# Side-chain changes in a minibinder against a HAD family phosphatase

The target was an actinomycete phosphatase of the haloacid dehalogenase (HAD) family, possibly one domain of a larger protein. Its site combined a largely nonpolar helical surface with neighboring loops rich in charged residues. The binder was a helical miniprotein of 71 residues.

Target sequence: MSSQEVPRFAAVLNRVRTLALAADAVVFDLDGVVREFDTEPTRLAANSLGLESEQFVGVLFAPDVMAKVVVGDTSFAEWADLSHRKLVELGAEPESALAALRRWEDHRGMPIRETADLIEELDAIGTPVFVFTNGTDNVANEMRQVGLAHLVDSVLNSAELGVAKPDPRAYAAAHAAIEARAGHPLERSAVVFTDDREDNVTAAQAFGWQAVAFVAD

Starting binder: DDDDDDDDEDFFELIRDRFADFFDDNEDLDAETYREFLDKLSEFLSERGFPFPEFALDFLVRFLMQLYERR

Predicted complex (target, then binder):
Amino acid sequence: MSSQEVPRFAAVLNRVRTLALAADAVVFDLDGVVREFDTEPTRLAANSLGLESEQFVGVLFAPDVMAKVVVGDTSFAEWADLSHRKLVELGAEPESALAALRRWEDHRGMPIRETADLIEELDAIGTPVFVFTNGTDNVANEMRQVGLAHLVDSVLNSAELGVAKPDPRAYAAAHAAIEARAGHPLERSAVVFTDDREDNVTAAQAFGWQAVAFVAD
Amino acid sequence: DDDDDDDDEDFFELIRDRFADFFDDNEDLDAETYREFLDKLSEFLSERGFPFPEFALDFLVRFLMQLYERR
Repeated sequence: MSSQEVPRFAAVLNRVRTLALAADAVVFDLDGVVREFDTEPTRLAANSLGLESEQFVGVLFAPDVMAKVVVGDTSFAEWADLSHRKLVELGAEPESALAALRRWEDHRGMPIRETADLIEELDAIGTPVFVFTNGTDNVANEMRQVGLAHLVDSVLNSAELGVAKPDPRAYAAAHAAIEARAGHPLERSAVVFTDDREDNVTAAQAFGWQAVAFVAD
Repeated sequence: DDDDDDDDEDFFELIRDRFADFFDDNEDLDAETYREFLDKLSEFLSERGFPFPEFALDFLVRFLMQLYERR
């Protein structure tokens, strides 16, 4: 029993690789699949303002605002400005609150290496790769920050589509965008998709994509 | 009219109340617990009409699991 680092996602990524052999496009969810977040930057940002982490997170992730951001009805910039005002209302010094938000914004996660490696492999053999995310209008900037700049032009983003997974209209819009890039119609069964949320996978399957739940070994 | 701050302040209380039994029943917060909580939290928010961008949902799941680990 020699000690070696054990892969986290070997089984699902091997299945995606196998399905990709006959696919016209491979589509990855972003968060929990291609990148993952560290909560430490959030804790540090809250502490810099003398706030508990719950207070800081509660300001940033107000449910009614999040629902608008995910479909592009509120921009990331508007959300950041609102968050800044709420932090000041809680007693934070205005310049300190701005600095804390900027430091928090500077930490947009880390690539999941195993997934990034498969994406590089698919790129190398010419397989079209897309990222399909319930995101914000800032997702391209975030991807550039974390070494995913090469995927930015292939993002299918709820904030730009105006509709989010698992809504069937999100898959129809994403499929149309994939076809536009290809320059011709594609069979739904020729698209491979993986996502870490079961409802998103189920909706993709109902749409006709070959969808695989992204689960750890 | 209404103060949006009241809604923000109640958010963690709603989550804590709804998921207290879940975290009490799952002392080992491993990858399978993460996936189960992700699905449950997403459903909870969707039922209330509040879909989230995935980065925020991922943050919340990890943040809440870490908070419960420290208890």

All structures and changes in binding described here were computed, and none was measured. Each variant was made from the running best, initially the starting binder, and compared with it.

## A56F and R62L

Together, A56F and R62L were predicted to be severely damaging, and the variant could not be placed reliably on the target. In the binder's third helix, A56 had rested against target F61, while R62 had formed a salt bridge with target E36. Phenylalanine may have crowded a space suited to a methyl group, and leucine could not keep the charge pair.

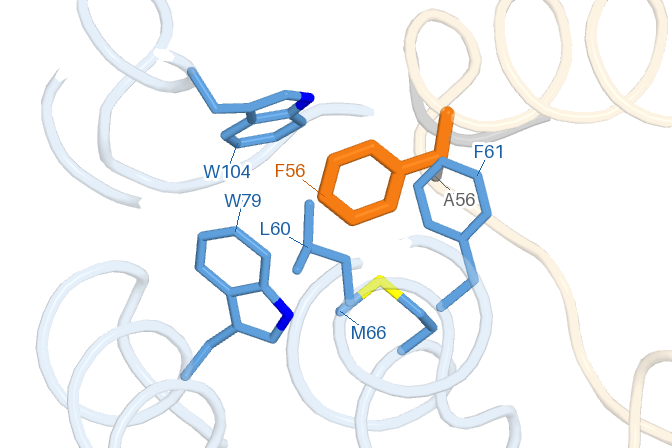
A56F near target F61, M66 and W104, with the old side chain gray, the new one orange and target residues blue. Here and below, any dashes link polar atoms that lie close in one sampled model; the discussion ignores those that don't recur across predictions.

## R35E, F59A and Q66H

The combination of R35E, F59A and Q66H was expected to hurt greatly, and gave no dependable complex. Binder R35, in the second helix, had touched target V215. In the third helix, F59 had lain against target F37, T39 and F61, and Q66 had hydrogen-bonded to target T39. Alanine may have left a gap, although the other changes could also have contributed.

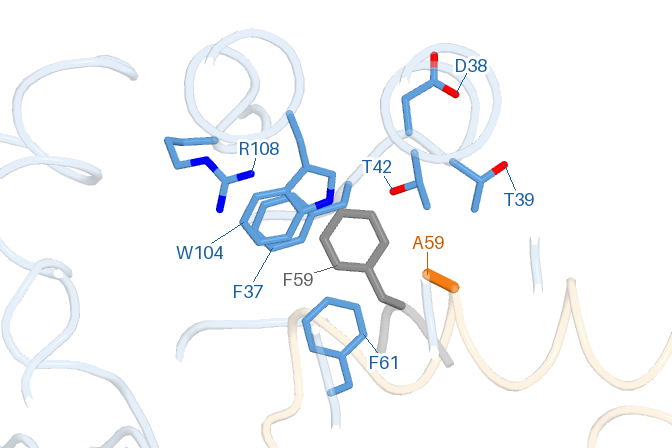
F59A beside target F37, T39 and F61.

## D5E, L38A and F52W

With D5E, L38A and F52W, the binder was far less likely to bind, by the model, and its position became uncertain. Binder D5 had no steady contact, but L38 had leaned on target D196 and R197, and the loop residue F52 had nestled among target F61, P63 and M66. Shrinking the leucine or enlarging the ring could have spoiled the fit.

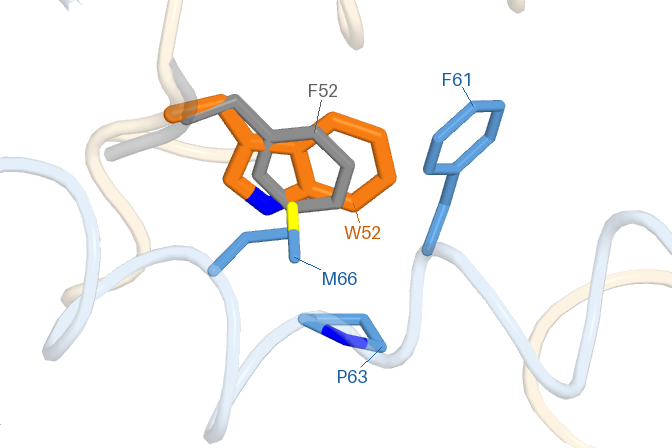
F52W among target F61, P63 and M66.

## P53I, L57Q and F59M

P53I, L57Q and F59M were jointly predicted to be highly damaging, with no trustworthy binding arrangement. Just before the third helix, binder P53 had fitted against target M66, V70, G135 and T136, and losing its ring may have loosened that turn. The variant also made binder L57 polar where it had met target R197, and removed the aromatic ring at 59.

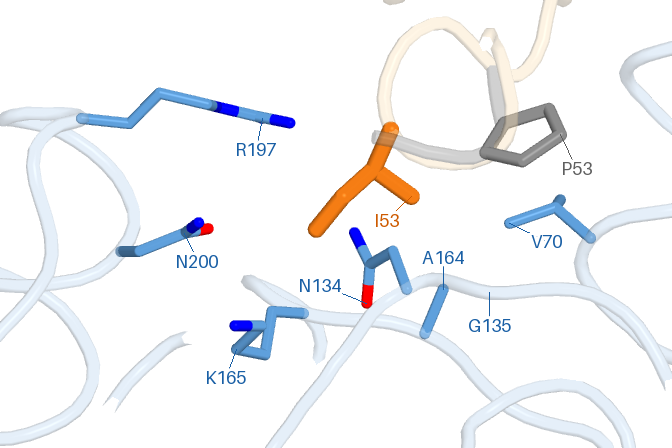
P53I near target V70, N134 and G135, with the variant overlaid on the earlier design's pose.

## F12M, E54W and F63H

The variant carrying F12M, E54W and F63H was expected to hurt binding badly and did not dock convincingly. Binder F12 and F63 had both covered the target helix around E54 and V57. The binder's own E54 had reached among the target's aspartates, pairing with K165 and making a backbone hydrogen bond to N134. Tryptophan was plausibly too bulky for that polar recess.

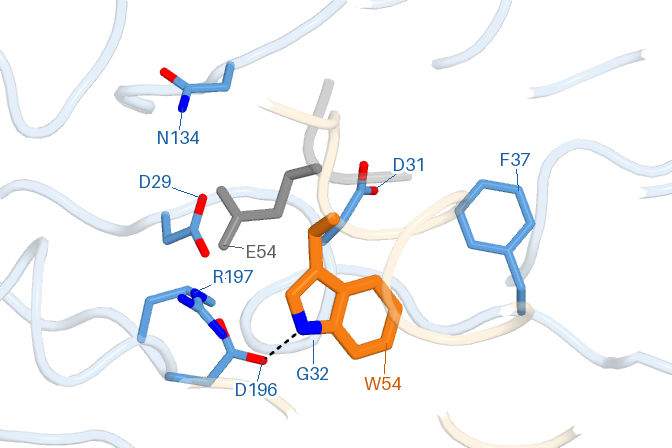
E54W near target D29, D31, N134 and D196.

## L38D, F52I and A56Y

By the model, L38D, F52I and A56Y made binding much less likely, leaving no reliable structure of the complex. Aspartate at binder position 38 put a negative charge where leucine had touched target D196. Binder F52 and A56 had both met target F61, so losing a ring at one and adding a ring at the other may have disrupted their shared fit.

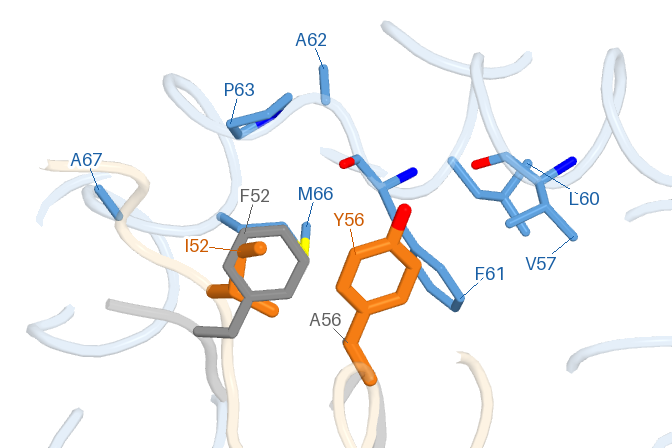
F52I and A56Y around target F61, P63 and M66, with the variant superposed on the earlier design's pose.

## P53D, E54Y and L67K

Severe damage was predicted for P53D, E54Y and L67K, and the binder's placement was unresolved. Aspartate brought charge to the proline's position beside target M66 and V70, while tyrosine again put a large ring at the entrance to the third helix. Lysine might have paired with target E54, which binder L67 had touched, but no benefit was evident in this combination.

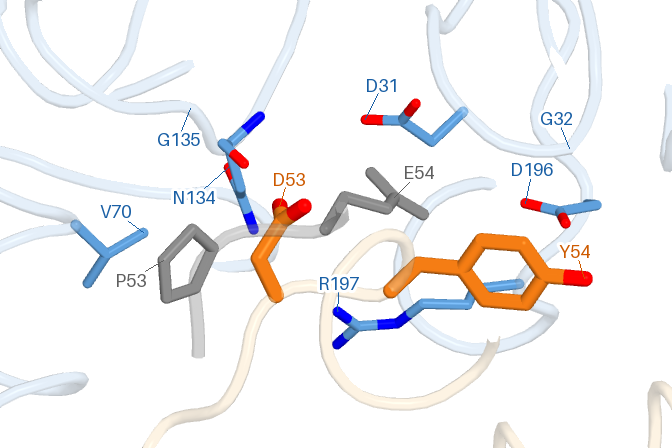
E54Y and P53D near target D31, V70 and N134, with the variant overlaid on the earlier design's pose.

## F50N, F55H and F63R

F50N, F55H and F63R were expected to hurt considerably, and no credible complex emerged. Binder F55 had sat among target F37, F61, W104 and T136, with its backbone hydrogen-bonded to target D31. Binder F50 had covered target P63 and D64, and F63 had covered target S53, E54 and V57. Making all these positions polar probably sacrificed much hydrophobic burial.

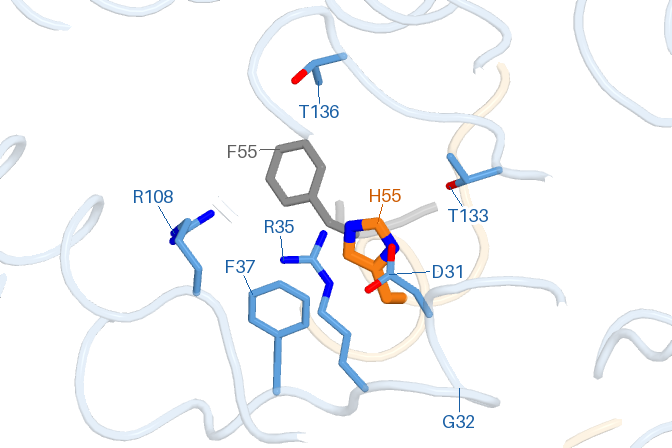
F55H near target D31, F37 and T136, with the variant superposed on the earlier design's pose.

## F12I and R18E

F12I and R18E, both in the first helix, were predicted to be advantageous, and this variant became the running best. Binder I12 kept the phenylalanine's contacts with target E54 and V57, though in this structure not with G58. Binder position 18 had no steady contact before or after. A compact hydrophobe apparently sufficed at 12, but the contacts did not explain the gain.

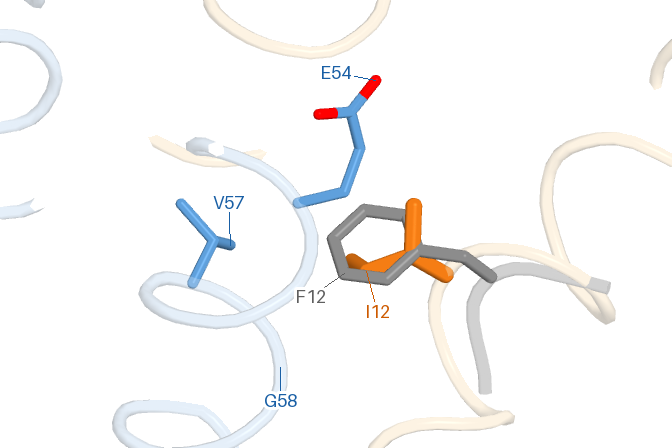
F12I against target E54, V57 and G58.

## L57F, F59W and L67M

Adding L57F, F59W and L67M made the binder far less likely to bind, by the model, with no settled position on the target. Binder L57 had touched target R197, F59 had met target T39, T42 and F61, and L67 had touched target E54. Larger rings at 57 and 59 may have prevented the third helix from seating.

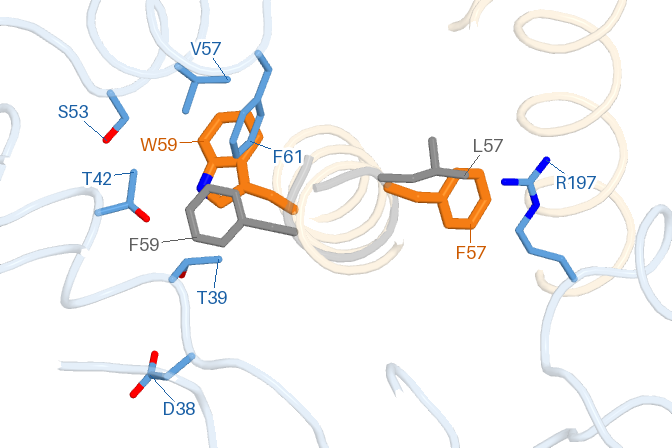
F59W and L57F near target T39, T42, F61 and R197.

## R35N, E54D and D58H

R35N, E54D and D58H were expected to help, and all were carried into the running best. The shorter binder D54 kept the backbone bond to target N134 and formed a salt bridge with target R197. It remained near target D29 but was no longer close to D195 and D196. Binder D58 had also faced the like charge of target D196, whereas H58 hydrogen-bonded to that residue and to the backbone of target D31.

Binder N35 gave up the contact with target V215 and only grazed target D196, and binder S42 lost touch with target R197. Reduced repulsion in the acidic recess was a plausible source of the gain, although no change was tested alone.

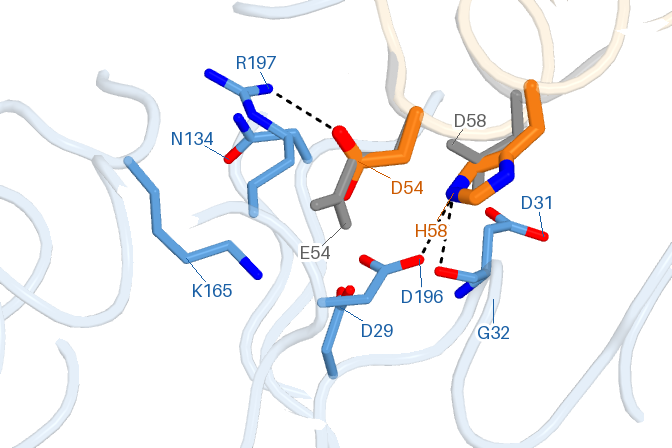
E54D and D58H among target D29, D31, N134, D196 and R197.

## D4G, S46R and F59E

An advantage was predicted for D4G, S46R and F59E, which together entered the running best. Binder position 4 made no steady contact in either form. In the second helix, binder R46 reached target P166 and formed a salt bridge with target D199, despite lying near the positive R197, whereas serine had made no lasting contact.

Binder E59 lay against target F37 and F61, hydrogen-bonded to target T42 and paired with target R108. The phenylalanine it replaced had thus occupied a spot with polar partners that a ring could not satisfy. Either new salt bridge, or both, may have contributed.

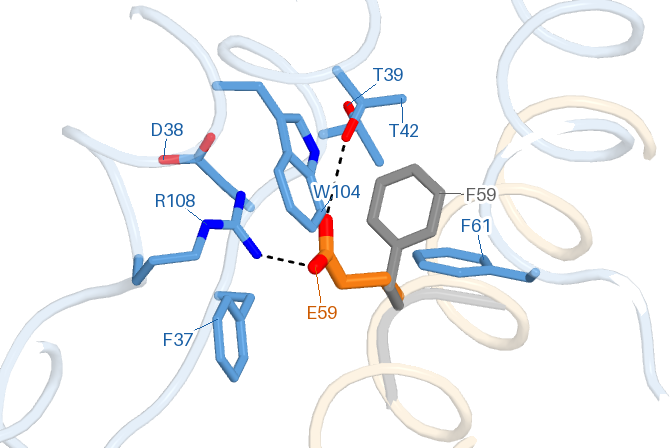
F59E near target F37, T42, F61 and R108.

## D39R and R62F

D39R and R62F were expected to hurt, though less severely than the earlier losses. Binder D39 had hydrogen-bonded to the backbone of target E198 despite their like charges, and arginine, though opposite in charge, scarcely reached that residue. Binder F62 touched target T39 but lost the arginine's salt bridge to target E36 and its hydrogen bond to the backbone of target F37. Either loss of polar contact could have mattered.

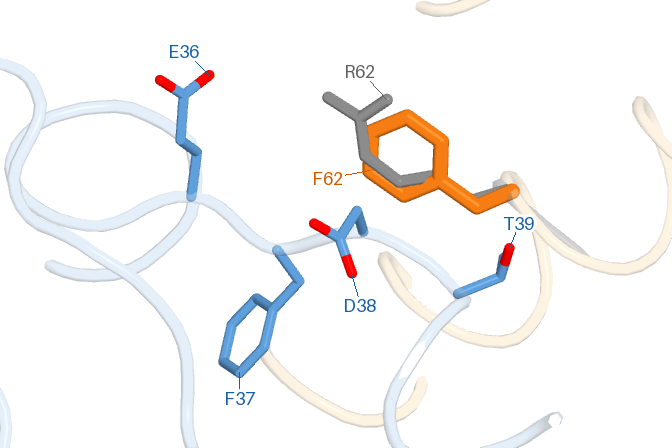
R62F beside target E36, F37 and T39.

## F11Y and R62L

F11Y and R62L were predicted to be tolerated, with no clear gain or loss, so the running best was unchanged. Binder Y11 kept contact with target P63 but not G58 or F61. Binder L62 traded the arginine's polar bonds for contact with target F37 and D38. The salt bridge therefore appeared dispensable here, casting more suspicion on A56F and D39R in the earlier pairs, although the backgrounds or replacements differed.

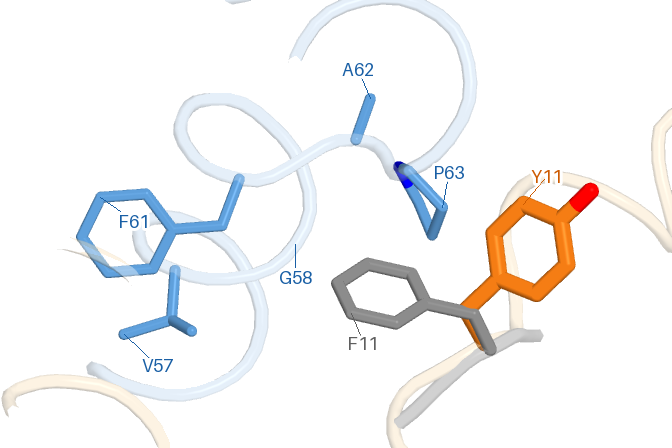
F11Y near target G58, F61 and P63.

## R16N, L38F and P53L

The model rated the variant with R16N, L38F and P53L much less likely to bind. Binder N16 lost the arginine's salt bridge to target E54. The larger residues reached further, binder F38 adding target D196 and L53 adding target V69. However, hydrogen bonds from binder P51 and D39 to the backbones of target A67 and E198 disappeared, suggesting that the added bulk disturbed the binder's seating.

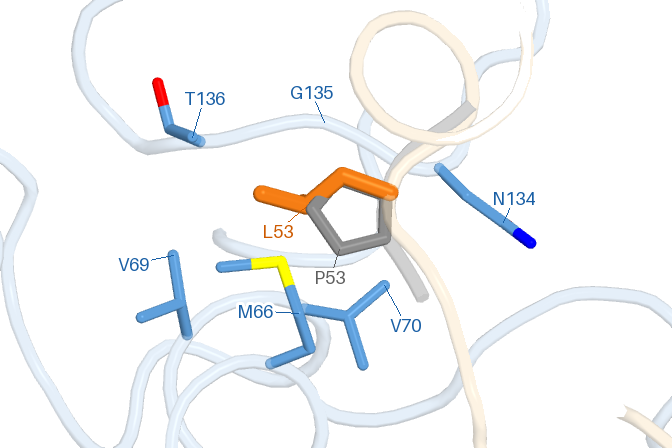
P53L among target M66, V69, V70 and T136.

## F11R, L38M and D39P

F11R, L38M and D39P were predicted to be strongly damaging. Binder R11 gained a salt bridge with target D64 but left target G58 and F61, while M38 still touched target R197. Binder P39 lost the hydrogen bond to target E198 and may have distorted the second helix. Binder F55 also parted from target F61, so the new charge pair came with poorer packing elsewhere.

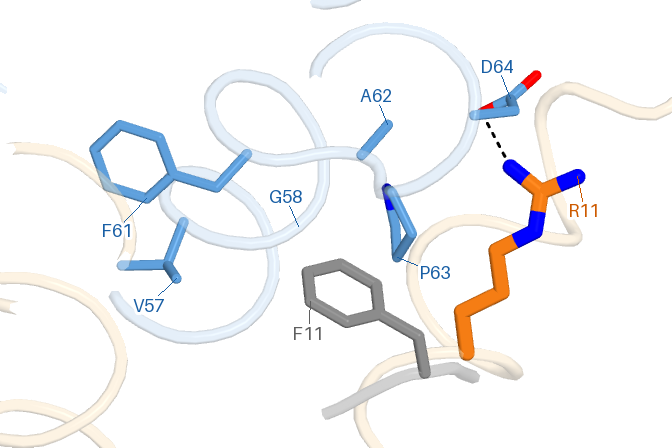
F11R near target G58, F61, P63 and D64.

## The final design and the target's preferences

The best design overall carried D4G, F12I, R18E, R35N, S46R, E54D, D58H and F59E. By the model, it was far more likely to bind than the starting binder, and its interface was predicted with confidence.

Final binder: DDDGDDDDEDFIELIRDEFADFFDDNEDLDAETYNEFLDKLSEFLRERGFPFPDFALHELVRFLMQLYERR

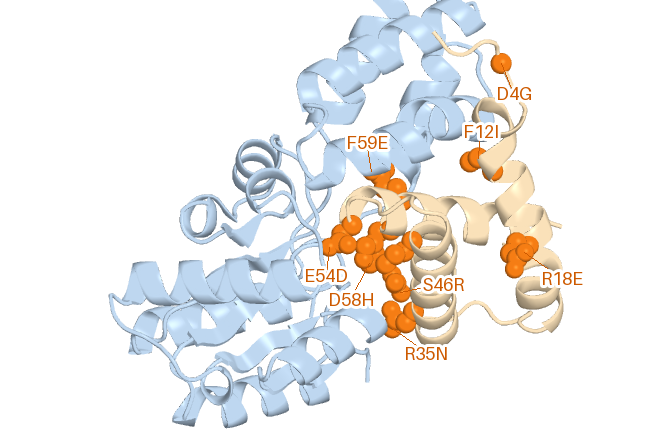
The whole final complex, with the target pale blue, the binder pale orange and side chains that differ from the start as orange spheres.

Because changes always came in groups, preferences at single positions remained inferences. The predictions favored a hydrophobic face over target V57, F61, P63, M66 and W104, supplied by binder F11, I12, F50, F52, F55, L60 and F63. They also favored keeping proline at binder position 53, alanine at 56, and leucine at 38 and 57.

Around that face, they favored polar side chains with specific partners. Binder D54 paired with target R197, H58 with target D196, E59 with target T42 and R108, and R46 with target D199, while binder D39 held the backbone of target E198. Binder position 11 accepted tyrosine and 62 accepted leucine. The predictions argued against large rings at binder positions 54 and 56, replacing the proline at 53, making the aromatic face polar, and adding bulk or charge at the expense of existing backbone hydrogen bonds.